Replacements in an antibody Fv against a YcfA family protein

The target is a YcfA family protein: MDKLPVVSGREVVRRLEKVGFVFVRRKGSHMILRREVPPKMTLSVPDHKELKRRTLKSILRQVNLPVEEFERLK

The starting Fv, numbered sequentially along each chain: VH: QITLKESGPTLVKPTQTLTLTCTFSGFSLSTSGVQVSWIRQPPGKALEWLALIQSDDEKYNNPSLKSRLTVTKDTSKNQVVLTMTNMDPVDTATYYCARINYRGVMDYWGQGTLVTVSS VL: DIQMTQSPSSLSTSVGDRVTITCRASQGIKNWLAWYQQKPGKAPKLLIYEASSLQSGVASRFSGSGSGTDFTFTISSLQPEDVATYFCQQYGSSSFTFGQGTKLEIK

A model of the two together, with the target as the first chain:
């Protein structure tokens, strides 16, 4: 099993902002991010104290960000 | 190991359409967030970005060339194809393809192919 | 389009000297700037990304700084193998643009 960290949704947002994502708005319990540089995409991150492993894995897959590189963004 | 290689004609006549193929290995365009970009460099001049294609088929073209460029992909062959219409001698350049990584930078480049446009 | 103005166009200096190259963007690009090295007949090689981050496997004598519109690339002590053309590239918008390049030679 990949070594997925235990992180909050806000920590995920903070790290993704370092690779070109910008917080756009809140929609319910989700934080909506947009990457303003190519590849342009919109991403939804739950504002949970602790993200489920499946949710974090899905987010990292959508942005094509290896777990190792995500951890370097601490 | 990630590699990219450009292929296609090296001599094209004015008004003809150029078709170049980028064949790559070590990554796949079926993976979300993966991109391939085309760049050219006239001899002795600056690099000029042409276009890119993402895994979800979103495309971005240099606005100064937008009507002349088409980028397509064949995921099963690990290929991206650039088509550029109405070639002119000023389009003589080395053409490169490059991978864009998750940070948005071109971290792997093909060796390039020189395309000469002349009568 | 965001225009990138790079200076100088060429530079001739001695081994061991400090080299400084600048890029200016016509609009703010935060830190979305990369520096590339290109040797004759070769593809560009990524040296620096996000204005100041060193690409893996790149020698520590290379560095970058700046944000917004003004960026600087530095070689702390020029080596013979650093003879190349260097250029910046912005990726802070939906289209990429490159500086015109700086040809670096040794006296």
């Amino acid at each position: 099993m990949d070594k997925l960290p235990v992180v909050s949704g806000r920590e995920v947002v903070r790290r993704l902002e370092k690779v070109g994502f910008v917080f756009v708005r809140r929609k319910g319990s989700h934080m909506i991010l947009r990457r303003e540089v190519p590849p342009k995409m919109t991403l939804s991150v739950p504002d949970h104290k602790e993200l489920k492993r499946r949710t974090l894995k899905s987010i990292l897959r959508q942005v094509n960000l290896p777990v190792e590189e995500f951890e370097r963004l601490k | 190991q990630i590699t990219l290689k450009e292929s296609g004609p090296t001599l094209v006549k004015p008004t003809q359409t150029l078709t170049l193929t980028c064949t790559f290995s070590g990554f796949s365009l079926s993976t979300s967030g993966v991109q391939v970009s085309w760049i050219r460099q006239p001899p002795g001049k600056a690099l000029e970005w042409l276009a890119l294609i993402q895994s979800d088929d979103e495309k971005y073209n240099n606005p100064s060339l937008k009507s002349r460029l088409t980028v397509t992909k064949d995921t099963s062959k690990n290929q991206v194809v650039l088509t550029m219409t109405n070639m002119d001698p000023v389009d003589t350049a080395t053409y490169y393809c490059a991978r864009i990584n998750y940070r948005g930078v071109m971290d792997y480049w093909g060796q390039g192919t020189l395309v000469t446009v002349s009568s | 389009d965001i225009q990138m103005t790079q200076s100088p166009s060429s530079l001739s200096t001695s081994v061991g000297d400090r080299v400084t190259i600048t890029c200016r963007a016509s609009q703010g690009i935060k830190n979305w700037l990369a520096w590339y090295q290109q040797k004759p007949g070769k593809a560009p090689k990524l040296l620096i990304y996000e204005a100041s981050s060193l690409q893996s496997g790149v020698a520590s004598r290379f560095s970058g700084s700046g944000s917004g519109t003004d960026f600087t690339f530095t070689i702390s002590s020029l080596q013979p193998e650093d003879v190349a053309t260097y250029f910046c590239q912005q990726y802070g918008s939906s289209s990429f643009t490159f500086g015109q390049g700086t040809k670096l030679e040794i006296k």

All structures and binding outcomes here are computed predictions; none has been measured.

The first variant combines VH V to A at position 34, VH Q to A at position 35 and VL W to F at position 32. In that order, the old residues graze target N64, rest on P39, and cover V19, G20 and V37. Is the set affinity-enhancing, affinity-reducing or affinity-neutral?

Result: Strongly affinity-enhancing in the prediction, so it becomes the template for further replacements. VH A34 still grazes target N64, VH A35 has no steady contact, and VL F32 keeps target G20 and V37. These contacts do not explain the gain.

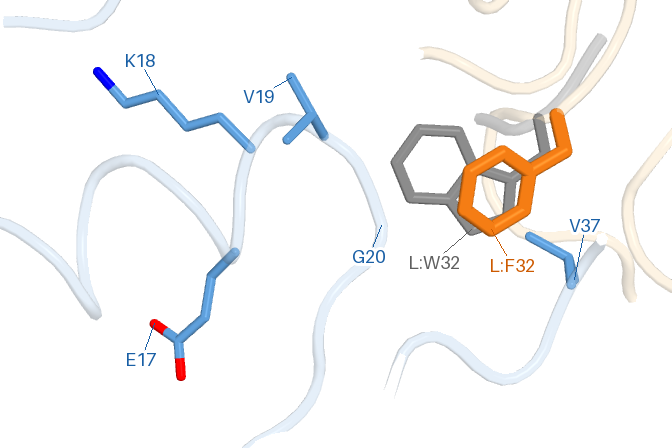
VL W to F at position 32 near target V19, G20 and V37, with the old side chain gray, the new orange and the target blue. Dashes in these pictures mark polar contacts in a single prediction; only those that persist from model to model count as bonds in the text.

Suppose VH D to W at position 56 replaces an aspartate that skims target K40. Would the Fv become a poorer binder?

Result: Yes, a poorer one is predicted, and the template stays. The tryptophan finds no steady partner, and a charge attraction to the lysine may be lost.

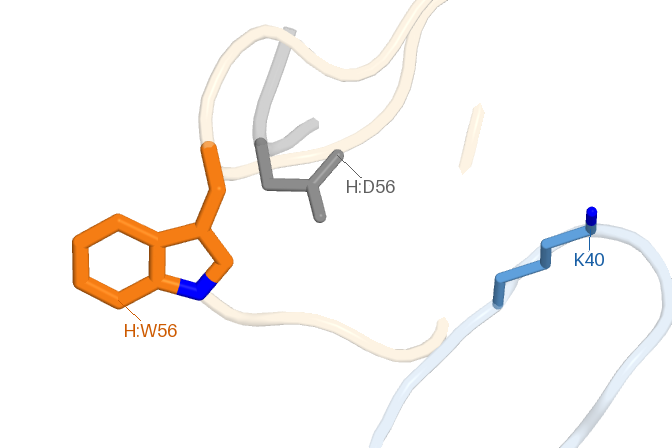
VH D to W at position 56 beside target K40.

Take VH R to Q at position 103, VH G to K at position 104 and VL S to A at position 94. The arginine touches target V19 and hydrogen-bonds through its backbone to target R35; the glycine skims target R35, P38 and P39; the serine hydrogen-bonds to target K40. Can these replacements be regarded as beneficial?

Result: No, they are predicted to be highly detrimental. No reliable binding arrangement emerges. Lysine near target R35 may be repelled, though its effect is not isolated.

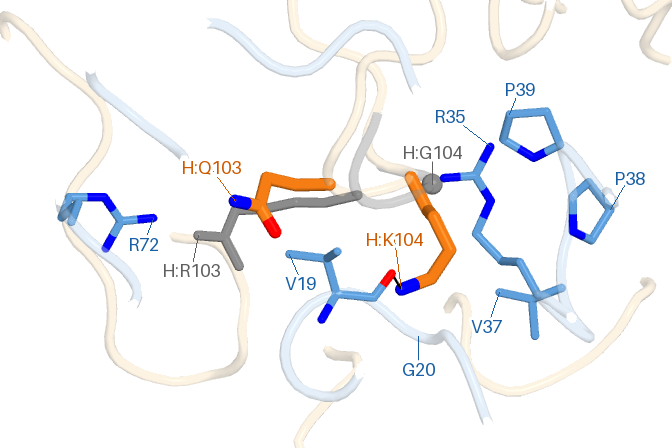
VH R to Q at position 103 and G to K at position 104 near target V19 and R35.

Consider VH Y to F at position 102, VH G to Y at position 104 and VL F to I at position 32. The tyrosine lies against target N64, L65, P66 and E69, hydrogen-bonding to the last; the glycine borders target R35; the phenylalanine covers target G20 and V37. How would you categorise this set?

Result: Sharply affinity-reducing, as modelled. The Fv cannot be placed confidently, and no single replacement can be blamed.

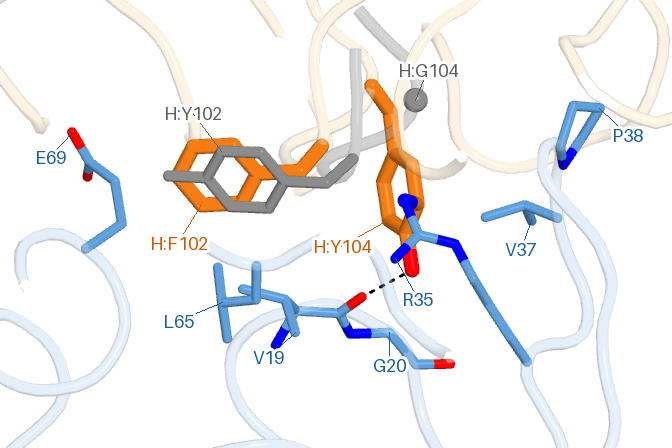
VH Y to F at position 102 and G to Y at position 104 near target R35, L65 and E69.

Suppose VH G to M at position 104 comes alone, where glycine skims target R35, P38 and P39. Would binding be poorer?

Result: No, predicted binding is about as good, and the template stays. Methionine reaches target V19, G20, R35, V37 and P38, but VL F32 loses its packing and VH R103 its backbone hydrogen bond. Gains and losses seem to cancel.

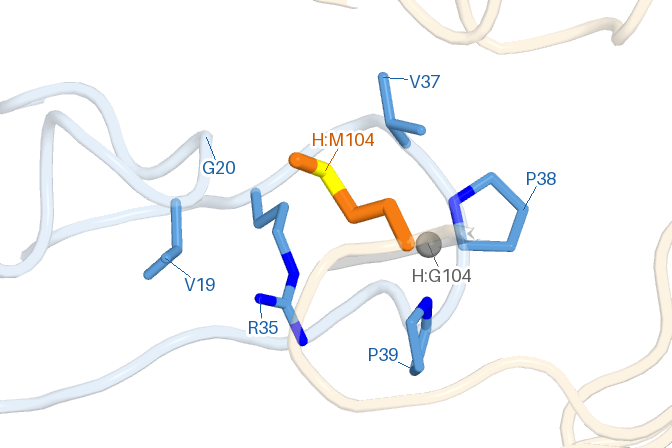
VH G to M at position 104 among target V19, R35, V37 and P38.

Can VH N to F at position 101, VL G to I at position 92 and VL S to V at position 94 together benefit engagement? The old residues respectively graze target P39, graze V37 and hydrogen-bond to K40.

Result: No, the computed effect is detrimental. VH F101 meets target N64, but the new VL side chains make only glancing contact. Valine cannot keep the serine's hydrogen bond, which may contribute.

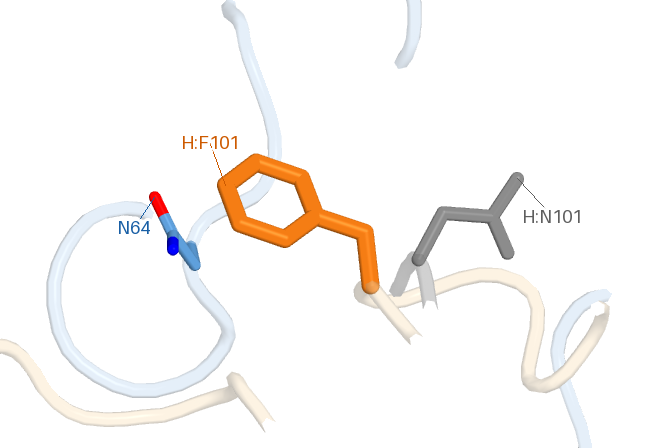
VH N to F at position 101 beside target N64.

Next come VH S to A at position 32, VH Q to L at position 54 and VL S to F at position 93. The old VH residues hydrogen-bond to the backbone of target Q62 and K40, respectively, while the VL serine brushes target V37 and P38. Which affinity category fits?

Result: Strongly affinity-reducing in the prediction, with no dependable complex. Neither new VH side chain can hydrogen-bond, so two anchors are probably lost together.

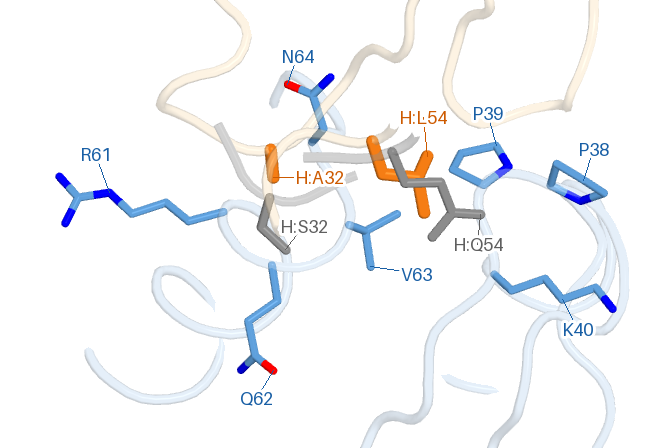
VH S to A at position 32 and Q to L at position 54, overlaid on the template's pose near target K40 and Q62.

Suppose the only replacement is VH Q to M at position 54, where glutamine rests on target P39 and hydrogen-bonds to the K40 backbone. Would this be a poorer binder?

Result: Yes, a far poorer one is predicted, with no trustworthy placement. Methionine is similar in size but lacks the amide, suggesting that the hydrogen bond matters.

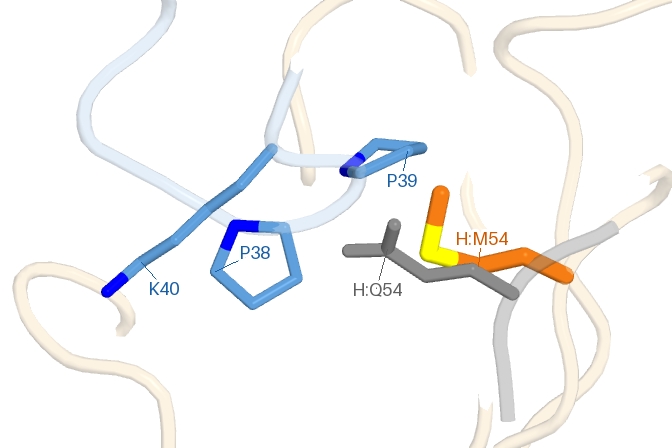
VH Q to M at position 54 near target P38, P39 and K40.

Another variant has three VH replacements: D to G at position 56, Y to R at position 102 and G to D at position 104. The aspartate skims target K40, the tyrosine contacts target N64 to P66 and E69, and the glycine borders target R35. Are they beneficial?

Result: No, they are highly detrimental as modelled, and the Fv's placement is uncertain. Lost aromatic packing is one possible cause.

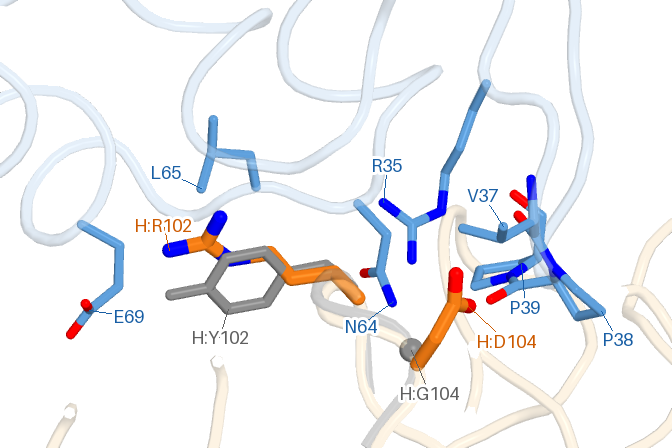
VH Y to R at position 102 and G to D at position 104, overlaid on the template's pose near target R35, L65 and E69.

How would you categorise VH Q to Y at position 54, which puts a ring where glutamine meets target P39 and the K40 backbone?

Result: Greatly affinity-reducing, by prediction. No convincing complex forms. Tyrosine can hydrogen-bond, but its rigid ring probably holds the hydroxyl far from where the amide sits.

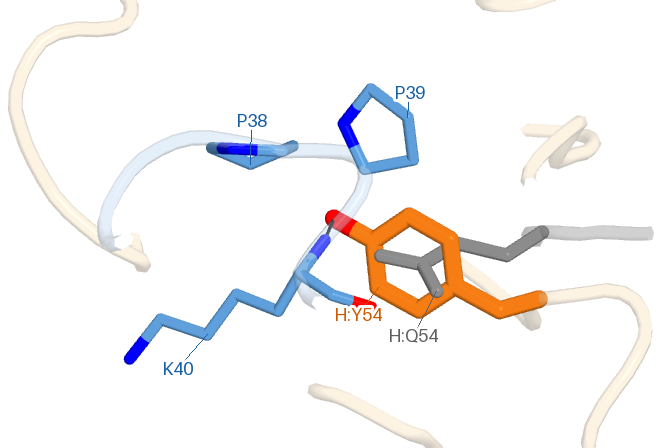
VH Q to Y at position 54 near target P38, P39 and K40.

Suppose VH A to V at position 34, VL S to A at position 94 and VL S to L at position 95 are present. The old residues respectively graze target N64, hydrogen-bond to target K40 and make no steady contact. Would binding suffer?

Result: No, it is expected to be about as good, and the template stays. VH V34 presses on target N64, VL A94 loses the hydrogen bond, and VL L95 finds no partner. Opposing effects may balance.

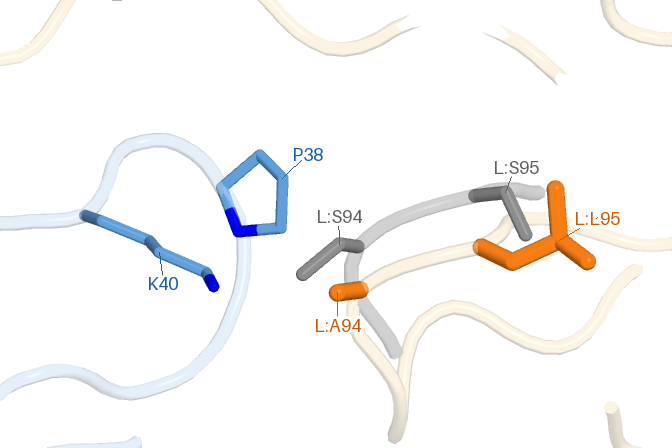
VL S to A at position 94 and S to L at position 95, with target P38 and K40.

Can VH G to K at position 33 be regarded as beneficial? The glycine lightly touches target P39, M41 and Q62 to N64.

Result: No, it is predicted to be very detrimental. Lysine contacts target M41 and Q62 and gains a backbone hydrogen bond to the latter, but VH S32 loses its own bond and packing there. The added bulk probably shifts the loop.

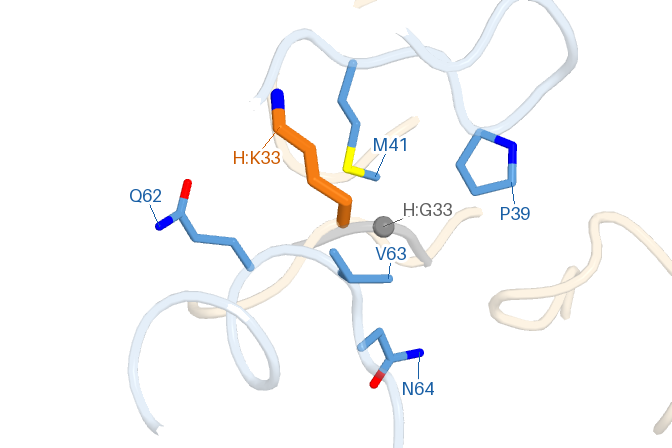
VH G to K at position 33 among target P39, M41 and Q62.

VH Q to E at position 54 puts an acid where the amide meets target P39 and the K40 backbone. Is it affinity-enhancing, affinity-reducing or affinity-neutral?

Result: Affinity-reducing, as computed. Glutamate keeps both contacts and adds target P38, but VH S32 loses packing on target Q62 and VH Y102 its bond to target E69. Retaining glutamine's shape and a polar tip may explain why it costs less than methionine or tyrosine.

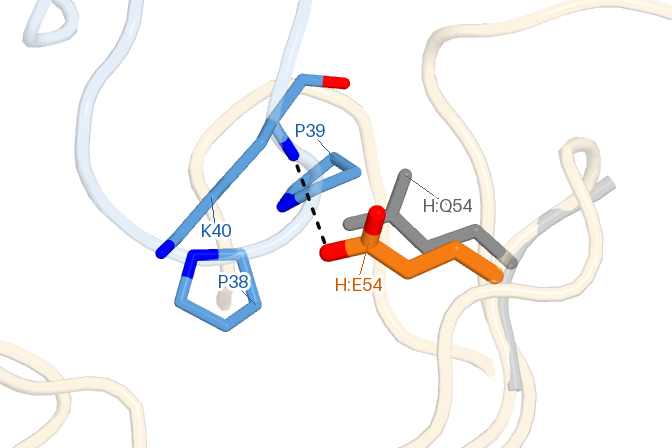
VH Q to E at position 54 near target P38, P39 and K40.

Suppose VH A to V at position 34 comes alone, where alanine grazes target N64. Would the Fv become a poorer binder?

Result: No, a better one is predicted, and it becomes the template. The restored valine only brushes target P39 and N64, while VH Y102 lets go of target E69. The contacts do not explain the gain; valine may support its own loop better.

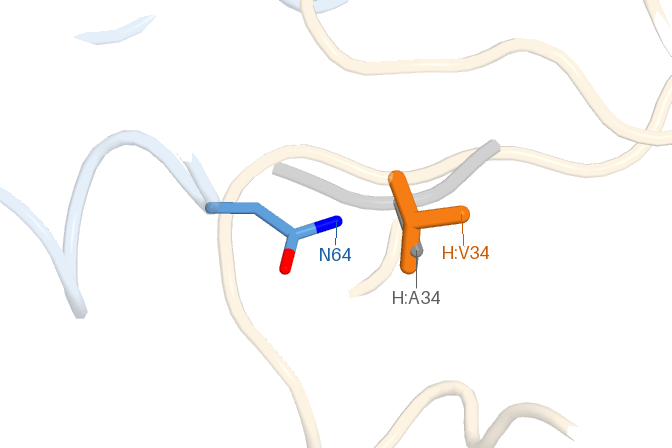
VH A to V at position 34 beside target N64.

Can VH R to E at position 103 benefit engagement? The arginine's backbone hydrogen-bonds to target R35.

Result: No, the modelled effect is detrimental. That bond survives, but VH T31 loses target N64, VL F32 loses target V37, and VL S94 loses its bond to target K40. The charge reversal may shift how the Fv sits.

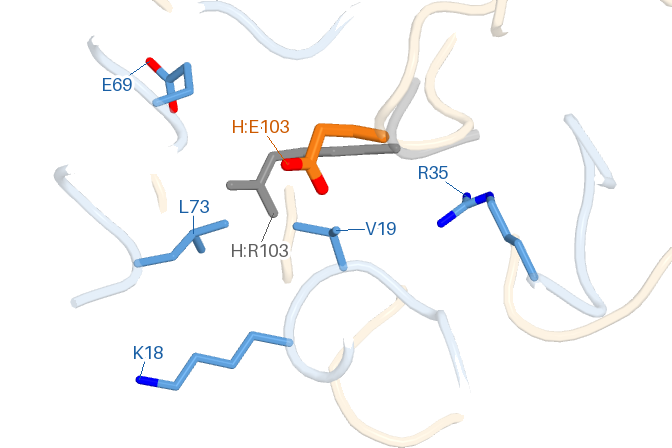
VH R to E at position 103 near target V19, R35 and E69.

Consider VH Y to L at position 102, VL S to M at position 93 and VL F to W at position 96. The tyrosine covers target N64 to P66, the serine brushes target V37 and P38, and the phenylalanine rests on target P38. Which category applies?

Result: Strongly affinity-reducing in the prediction. VH L102 contacts target R35, V63 and L65 but misses N64 and P66, while both new VL residues stay by target P38. Losing the tyrosine ring may matter, though VL S94 also loses its hydrogen bond.

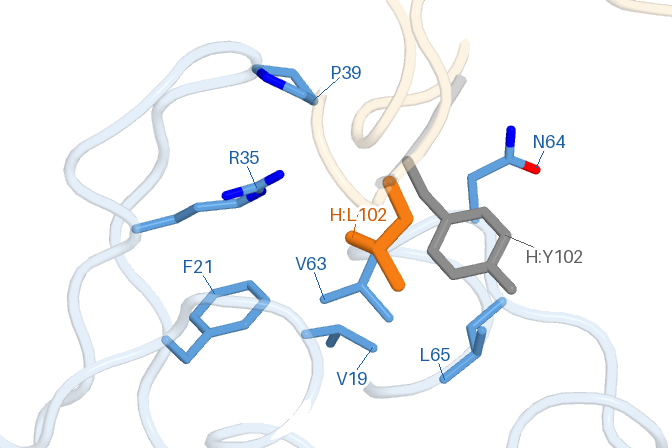
VH Y to L at position 102 near target R35, V63 and L65.

The best design carries VH Q to A at position 35 and VL W to F at position 32, and is predicted to bind far better than the start, with a confidently modelled interface: VH: QITLKESGPTLVKPTQTLTLTCTFSGFSLSTSGVAVSWIRQPPGKALEWLALIQSDDEKYNNPSLKSRLTVTKDTSKNQVVLTMTNMDPVDTATYYCARINYRGVMDYWGQGTLVTVSS VL: DIQMTQSPSSLSTSVGDRVTITCRASQGIKNFLAWYQQKPGKAPKLLIYEASSLQSGVASRFSGSGSGTDFTFTISSLQPEDVATYFCQQYGSSSFTFGQGTKLEIK

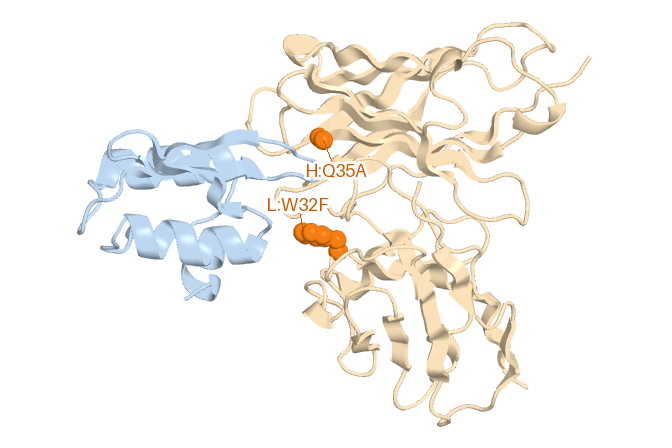
The final complex, target pale blue and Fv pale orange, with side chains that differ from the start as orange spheres.

The predictions favor polar side chains that reach the target's backbone: most clearly VH Q54 at target K40, and probably VH S32 at target Q62. Around them, VH L52, VH I100 and VL F96 supply nonpolar packing on target P38 and P39, while VH Y60 and VL S94 hold target K40. VH Y102 covers target N64 to P66 and seems worth keeping, though it is only replaced in combination.

They also favor glycine at VH 33, valine at VH 34, and the smaller VH A35 and VL F32, whose separate contributions are unknown. They argue against replacing VH Q54 and against lysine at VH 33, tryptophan at VH 56 or glutamate at VH 103. Extra contact from a larger side chain brings no predicted gain when it displaces contacts its neighbours already make.